# Substitutions in a nanobody against a nitrite reductase small subunit

The target is the small subunit of assimilatory nitrite reductase [NAD(P)H] from Bacillales: MSKVDQLKRVEVAALQDLSVGIGKRVNVSGEEIALFKQKGGTVSAIQNSCPHKGGPLSEGIVSGEHVFCPLHDWKINMKDGQVQAPDVGCVKKYEVEIVGEKVYIFVD

The starting binder is a nanobody (VHH): QLQLVESGGGLVQAGGSLRLSCTASGSTLQMGWFRQGPGKEREFVAVIFVKSGKTYYVDSVKGRFTISRDNAKNTLYLQMNSLKSEDTAVYYCAAVTDSPESRMYWGKGTRVTVSS

A model of the two together, with the target as the first chain:
């Protein structure tokens, strides 16, 4: 049984409701998740909490593939959840599936 | 609710300069400029972090645009030099509030048209 088969697949947004360059906050079973749509229509999902001091990443300014923490200038790659140098850390990344115009994420 | 009012847009010849302003009604942690060209998605232009003064720019405007802020007037500026036709867009001011719920707010935008 694959790891994906052990996760819950949850519809969280319509693709048309996401704008490139603007994060969207969703809540799934008490977890806050930030969704980001990139050019080309792919969607990334990361924990909506900067590892520094918990800033909600969905409210951060997006530049290219990165989002700035809204509280400080920590820069997080939206695709892999990695904090960019000179800072360190990461946020949880969620697997995303797009079927038709619907966005799904996989959660525990 | 934070309000952002942009001004300074207009028609300008290629190679010219223009300065945009954005006045915020309350305290902010970061402020920035975005733009949306005809038929394009809105894109990041520049950001300034209010406390540190650090700035970041999209590569296409580096060396031509300067973001700055007048803390006493709570006003954000974008100095745009060496303007090109591809800089034609509606420019939006954006800011993140200095509050426990940190929220992003957007202005209504100001139009910049660069003619050749």
């Amino acid at each position: 049984m694959s790891k994906v088969d052990q996760l819950k697949r949850v519809e969280v947004a319509a693709l048309q409701d996401l704008s490139v360059g603007i994060g969207k906050r969703v809540n799934v079973s008490g977890e806050e998740i930030a969704l980001f749509k990139q050019k080309g229509g792919t969607v990334s999902a990361i924990q909506n909490s900067c590892p520094h001091k918990g800033g909600p990443l969905s409210e951060g300014i997006v530049s290219g593939e990165h989002v700035f923490c809204p509280l400080h200038d920590w820069k997080i790659n939206m695709k892999d959840g990695q904090v960019q140098a000179p800072d360190v850390g990461c946020v949880k990344k969620y697997e995303v599936e797009i079927v038709g115009e619907k966005v799904y994420i996989f959660v525990d | 609710q934070l309000q952002l009012v942009e001004s300074g847009g207009g028609l300008v010849q290629a190679g010219g300069s223009l300065r945009l302003s954005c006045t915020a009604s309350g305290s902010t942690l970061q402020m920035g400029w975005f733009r949306q060209g005809p038929g394009k998605e809105r894109e990041f232009v520049a950001v300034i972090f209010v406390k540190s003064g650090k700035t970041y720019y999209v590569d296409s405007v580096k060396g031509r645009f300067t973001i700055s802020r007048d803390n006493a007037k709570n006003t954000l500026y974008l100095q745009m030099n060496s303007l090109k036709s591809e800089d034609t867009a509606v420019y939006y001011c954006a800011a993140v509030t200095d509050s426990p719920e940190s929220r992003m707010y957007w202005g209504k935008g100001t139009r910049v048209t660069v003619s050749s």

The site is mostly loops. On the target, Pro56, Ile61, Pro70, Leu71 and the strand residue Phe68 offer nonpolar surface, Glu59 and Asp73 carry negative charge, and Val20 and Ile22 form a further patch. Numbering runs sequentially along each chain, without an antibody scheme.

All structures here are computed, and each effect comes from comparing modelled interfaces, with nothing measured. Each variant is built on the reference, the best design so far, and judged against it.

## Val96Tyr + Ser102His

Binder Val96 rests on target Pro70, and binder Ser102 on target Pro56. What happens when both become aromatic?

Prediction: The pair is tolerated, ranking about the same, and the starting design remains the reference. Tyr96 reaches target Pro56, Glu59 and Pro70, while the His102 backbone hydrogen-bonds to target Arg25. Binder Leu29 loses target Leu71, so gains and losses may cancel.

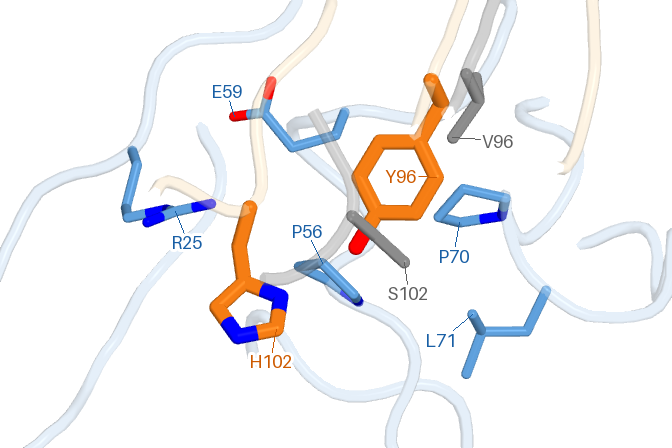
Val96Tyr + Ser102His, with old side chains gray, new ones orange, and target Arg25, Pro56, Glu59, Pro70 and Leu71 blue. Dashes in these pictures mark polar contacts in a single prediction; the text counts only contacts that most of the models share.

## Met104Leu

Binder Met104 touches target Ile61, and its backbone hydrogen-bonds to target Glu59. How does leucine compare?

Prediction: Computed binding goes up, and this variant becomes the reference. Leu104 keeps the backbone bond and lies against target Glu59 instead of Ile61, while binder Val47 gains target Phe68. The shorter, branched side chain may let the surfaces settle together better.

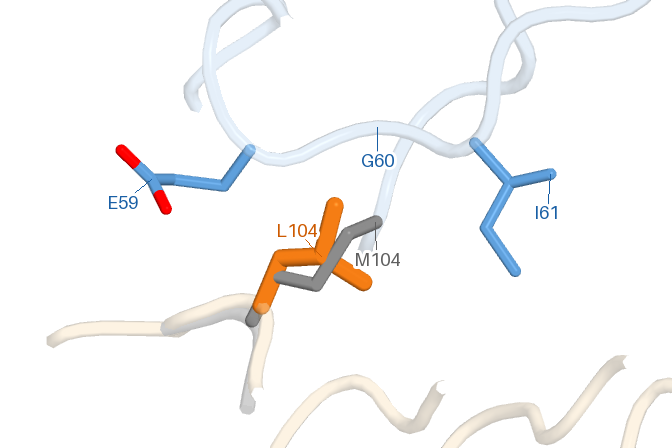
Met104Leu beside target Glu59, Gly60 and Ile61.

## Lys54Arg

Binder Lys54 sits against target Asp73 in a salt bridge. Does it matter which side chain supplies the positive charge?

Prediction: Arginine ranks worse, so lysine stays. Arg54 keeps both the packing and the salt bridge, leaving the difference unexplained by the contacts.

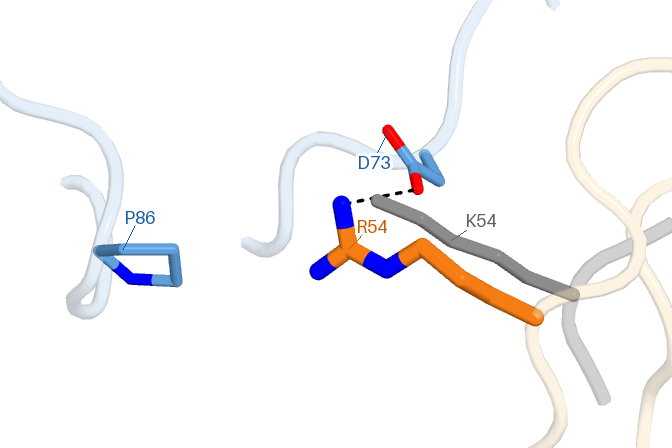
Lys54Arg with target Asp73 and Pro86.

## Leu29Asn + Ser102Pro

Binder Leu29 leans on target Leu71, and binder Ser102 now touches target Pro56 and Pro70. What do an amide and a proline do here?

Prediction: The modelled interface improves greatly, and both substitutions join Leu104 in the reference. Asn29 hydrogen-bonds to the backbone of target Pro70 and Leu71, and Pro102 nestles against target Pro56, Pro70 and Leu71. Binder Gln30 gains a bond to the backbone of target His72, although binder Tyr56 loses its bond to target Asp73. The amide probably satisfies exposed backbone groups while proline adds a rigid nonpolar surface, but this variant cannot divide the credit.

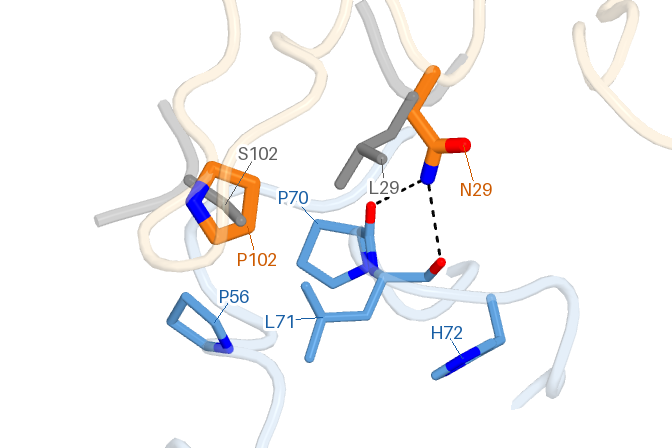
Leu29Asn + Ser102Pro near target Pro56, Pro70, Leu71 and His72.

## Gly32Ile + Val47Gln

Binder Gly32 only grazes target Ile61, and binder Val47 meets target Phe68. What follows from enlarging both?

Prediction: The pair is severely damaging and is set aside. Neither new residue can be placed with confidence. Crowding at position 32 or a polar group beside an aromatic ring could be responsible, but no reliable contacts support either idea.

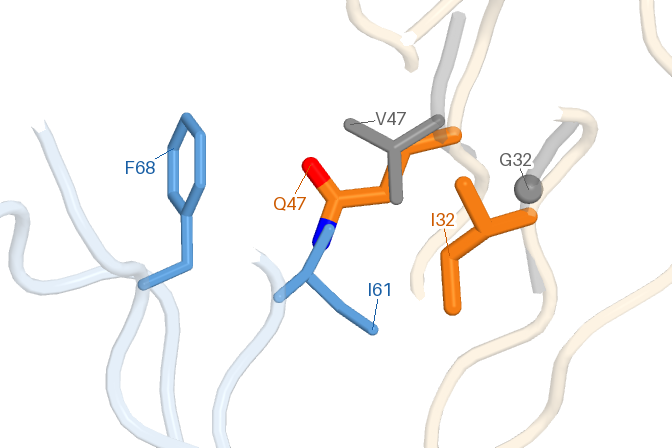
Gly32Ile + Val47Gln with target Ile61 and Phe68.

## Tyr56Ile + Val96Trp

Binder Tyr56 lies on target Phe68, and binder Val96 now contacts target Ile61 and Pro70. How does shrinking the first and enlarging the second play out?

Prediction: This variant ranks far worse than the reference. Ile56 still touches target Phe68. Trp96 bonds to the backbone of target Glu59 and meets Glu59 and Ile61, but leaves Pro70. Binder Asn29 and Gln30 lose some of their bonds to the target backbone, suggesting that the bulky indole shifts the fit.

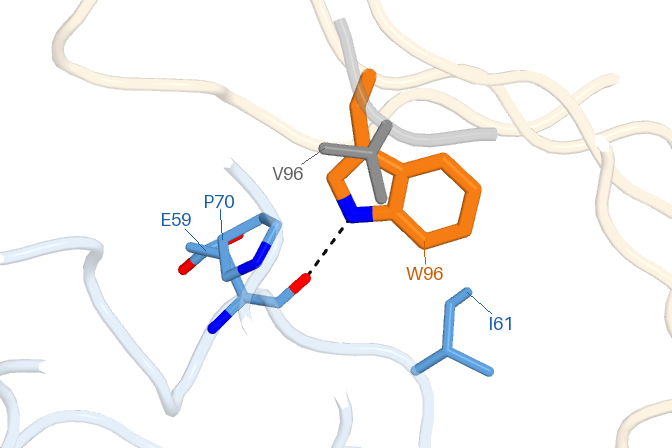
Val96Trp beside target Glu59, Ile61 and Pro70.

## Gln30Gly + Phe49Lys

Binder Gln30 touches target Pro70 and hydrogen-bonds to the backbone of Cys69, Pro70 and His72. Binder Phe49 covers target Phe68 and Asp73. What if the first loses its side chain and the second becomes positive?

Prediction: Computed binding goes down sharply. Gly30 merely brushes target Ile61. Lys49 forms a salt bridge with target Asp73, but binder Lys54 loses its own. The bridge seems simply to change hands, leaving nothing to repay the missing hydrogen bonds.

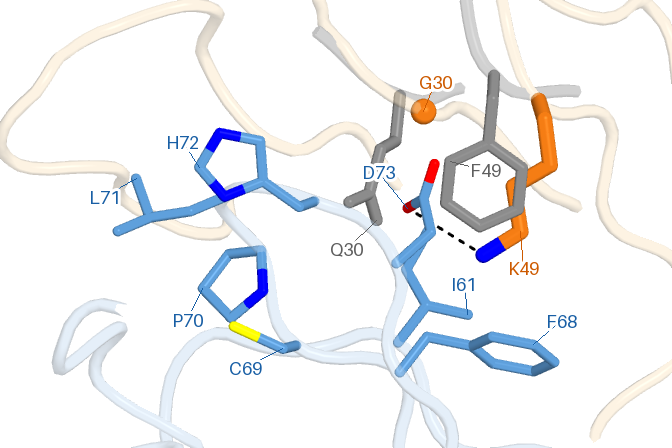
Gln30Gly + Phe49Lys with target Ile61 and Phe68 through Asp73.

## Pro102Asn

Binder Pro102 fits against target Pro56, Pro70 and Leu71. How does asparagine fare in its place?

Prediction: The variant is expected to be a weaker binder, so proline stays. Asn102 retains target Pro56 and Leu71 but loses Pro70, and binder Gln30 no longer bonds to target His72. This lone substitution shows that proline contributes in the model, probably because its nonpolar ring suits the patch.

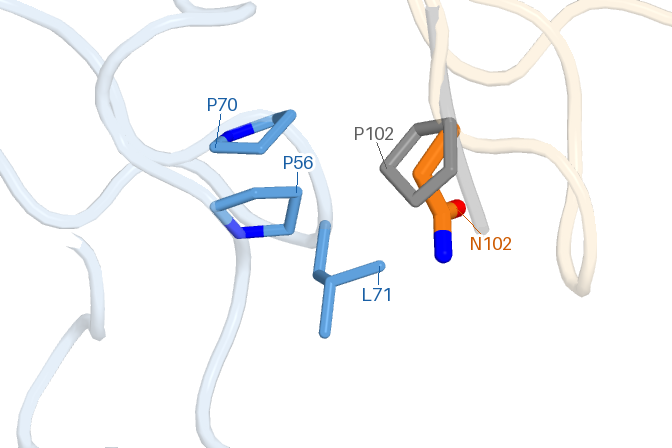
Pro102Asn beside target Pro56, Pro70 and Leu71.

## Val96Phe

Binder Val96 touches target Ile61 and Pro70. What does a larger hydrophobic side chain do on its own?

Prediction: Phenylalanine is highly damaging, and its position in the complex is uncertain. Tyrosine was tolerated here alongside His102 in the starting design, so any shortage of room may depend on neighbours such as binder Pro102.

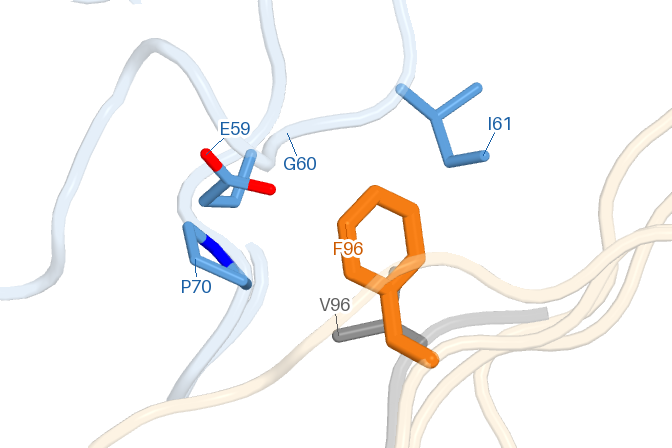
Val96Phe with target Glu59, Gly60, Ile61 and Pro70.

## Asn29Leu + Gln30Lys

Binder Asn29 bonds to the target backbone at Pro70 and Leu71, and binder Gln30 does so at Cys69, Pro70 and His72. What happens with leucine and lysine instead?

Prediction: The modelled interface deteriorates markedly. Lys30 keeps the hydrogen bonds but stops packing against target Pro70, while Leu29 makes only nonpolar contact with target Leu71. Losing the asparagine's bonds is a plausible cause, though the new charge may also cost something.

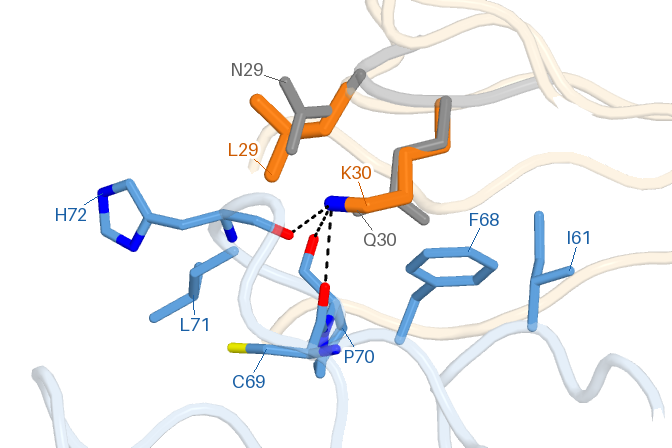
Asn29Leu + Gln30Lys near target Ile61 and Phe68 through His72.

## Gly32Gln + Pro102Ala

Binder Gly32 hardly reaches target Ile61, while binder Pro102 meets target Pro56, Pro70 and Leu71. What comes of extending one and trimming the other?

Prediction: The variant ranks far worse, with no dependable placement to inspect. Both variants that enlarge position 32 end this way, hinting at limited space, but each carries a second substitution.

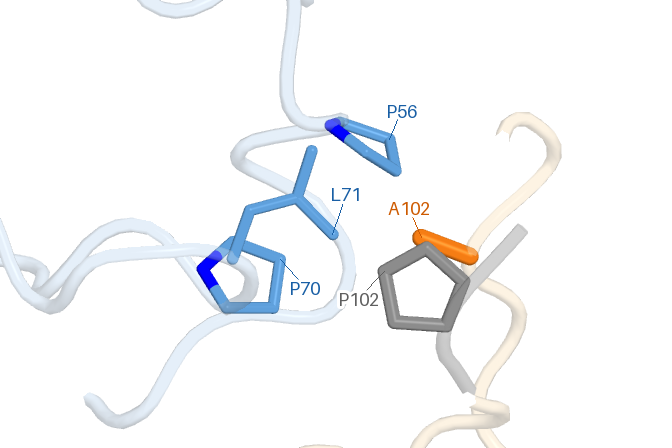
Pro102Ala with target Pro56, Pro70 and Leu71.

## Phe49Ile

Binder Phe49 spans target Phe68 and Asp73. How does a branched aliphatic side chain compare with the ring?

Prediction: Computed binding goes down. Ile49 keeps target Asp73 but loses Phe68, and binder Asn29 and Gln30 give up part of their hydrogen bonding. The ring's reach may help hold the binder in register with the target loop.

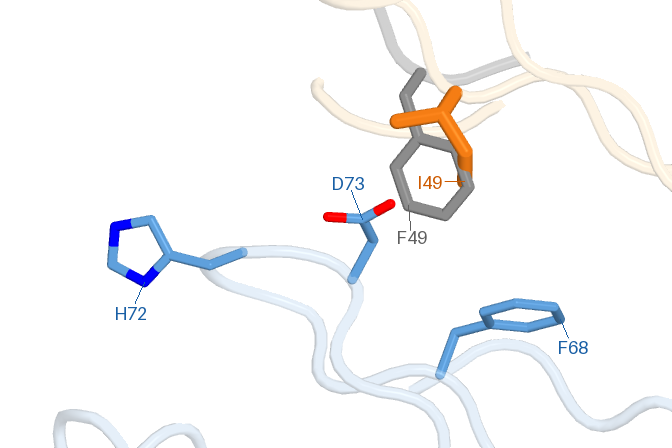
Phe49Ile beside target Phe68, His72 and Asp73.

## Asn29Phe + Leu104Arg

Binder Asn29 bonds to the backbone of target Pro70 and Leu71. Binder Leu104 meets target Glu59 through packing and a backbone hydrogen bond. What do a ring and a positive charge bring?

Prediction: A much weaker binder is expected. Arg104 adds a salt bridge to target Glu59 and a bond to its backbone, but Phe29 only rests on target Leu71, and binder Gln30 loses its bond to target His72. The new charge pair apparently cannot offset the loosened hold on the loop.

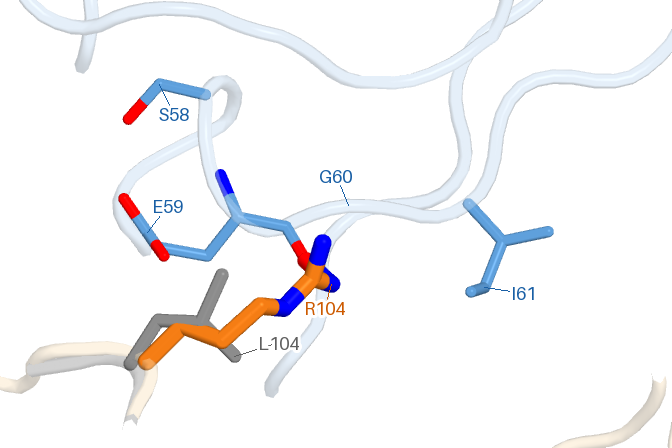
Leu104Arg near target Ser58 through Ile61, with the old binder laid onto the new pose.

## Gln30Trp + Leu104Arg

Binder Gln30 bonds to the backbone of target Cys69, Pro70 and His72, and binder Leu104 lies against target Glu59. How does the same arginine fare with tryptophan at position 30?

Prediction: The combination is very damaging. Arg104 bonds to the backbone of target Gly23, Ser58 and Gly60, and Trp30 covers target Ile61 and Pro70. However, binder positions 29 and 30 lose all their hydrogen bonds to the target, which likely outweighs those gains.

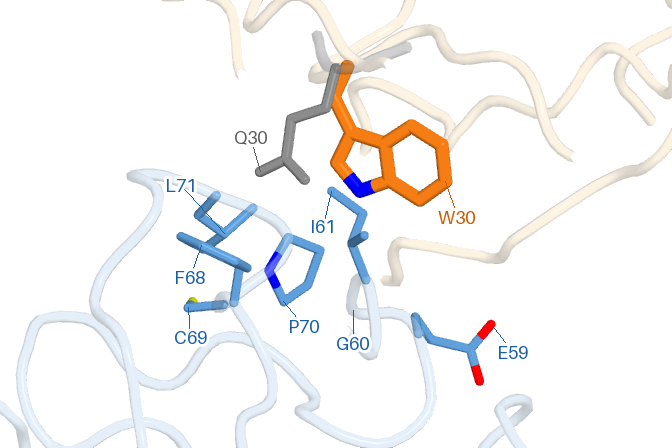
Gln30Trp with target Glu59 through Ile61 and Phe68 through Leu71.

## Gln30Trp + Pro102Met

Binder Gln30 holds the target backbone around Pro70, and binder Pro102 touches target Pro56, Pro70 and Leu71. What if the tryptophan is paired with methionine?

Prediction: Computed binding goes down steeply. Met102 keeps proline's partners, and its backbone bonds to target Arg25. Trp30 again meets target Ile61 and Pro70 without hydrogen bonds, and binder Phe34 loses target Ile61. Tryptophan is the shared suspect, although neither pairing isolates it.

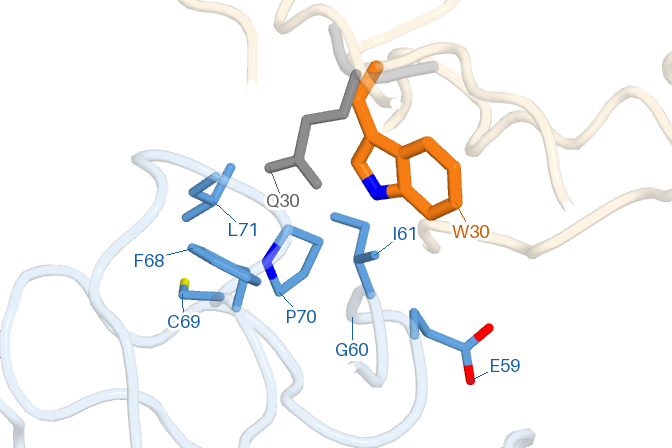
Gln30Trp beside target Glu59 through Ile61 and Phe68 through Leu71.

## Pro100Trp + Pro102His

Binder Pro100 skims target Leu71, whereas binder Pro102 sits against target Pro56, Pro70 and Leu71. What happens when aromatic residues replace both?

Prediction: The modelled interface deteriorates greatly, and the reference stands. Trp100 finds no consistent partner, His102 misses target Pro70, and binder Gln30 loses its bond to target His72. The losses resemble those of Pro102Asn, and removing both prolines may also loosen the binder's loop.

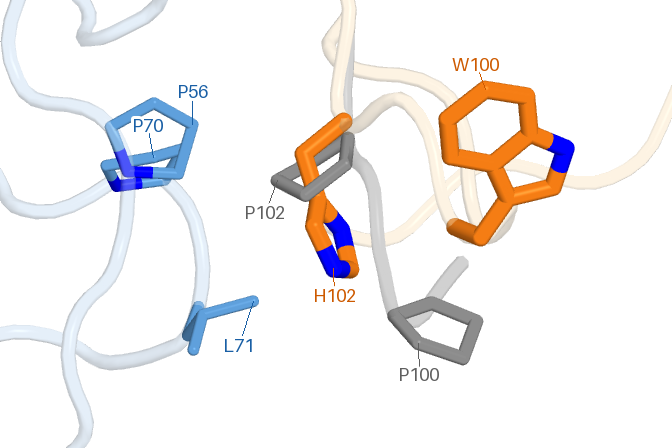
Pro100Trp + Pro102His near target Pro56, Pro70 and Leu71.

## What this target wants from a binder

The best design carries Leu29Asn + Ser102Pro + Met104Leu and ranks far better than the start, with a confidently predicted interface: QLQLVESGGGLVQAGGSLRLSCTASGSTNQMGWFRQGPGKEREFVAVIFVKSGKTYYVDSVKGRFTISRDNAKNTLYLQMNSLKSEDTAVYYCAAVTDSPEPRLYWGKGTRVTVSS

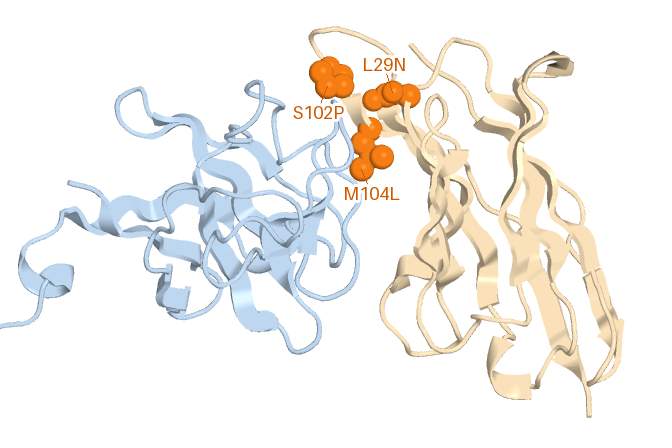
The final complex, with the target pale blue, the binder pale orange and the side chains that differ from the start as orange spheres.

The predictions favor amides at binder positions 29 and 30, where asparagine and glutamine hydrogen-bond to the target backbone between Cys69 and His72. They also favor closely fitted nonpolar side chains: binder Pro102 against target Pro56, Pro70 and Leu71, binder Val96 against target Ile61 and Pro70, and binder Leu104 beside target Glu59. The ring of binder Phe49 suits target Phe68, and lysine is preferred to arginine at binder position 54 for the salt bridge to target Asp73.

In this design, the predictions argue against aromatic bulk at binder position 96, replacing Pro102 and, less certainly, enlarging Gly32. Variants that gain salt bridges or packing while giving up hydrogen bonds to the target's Cys69 to His72 loop consistently rank worse.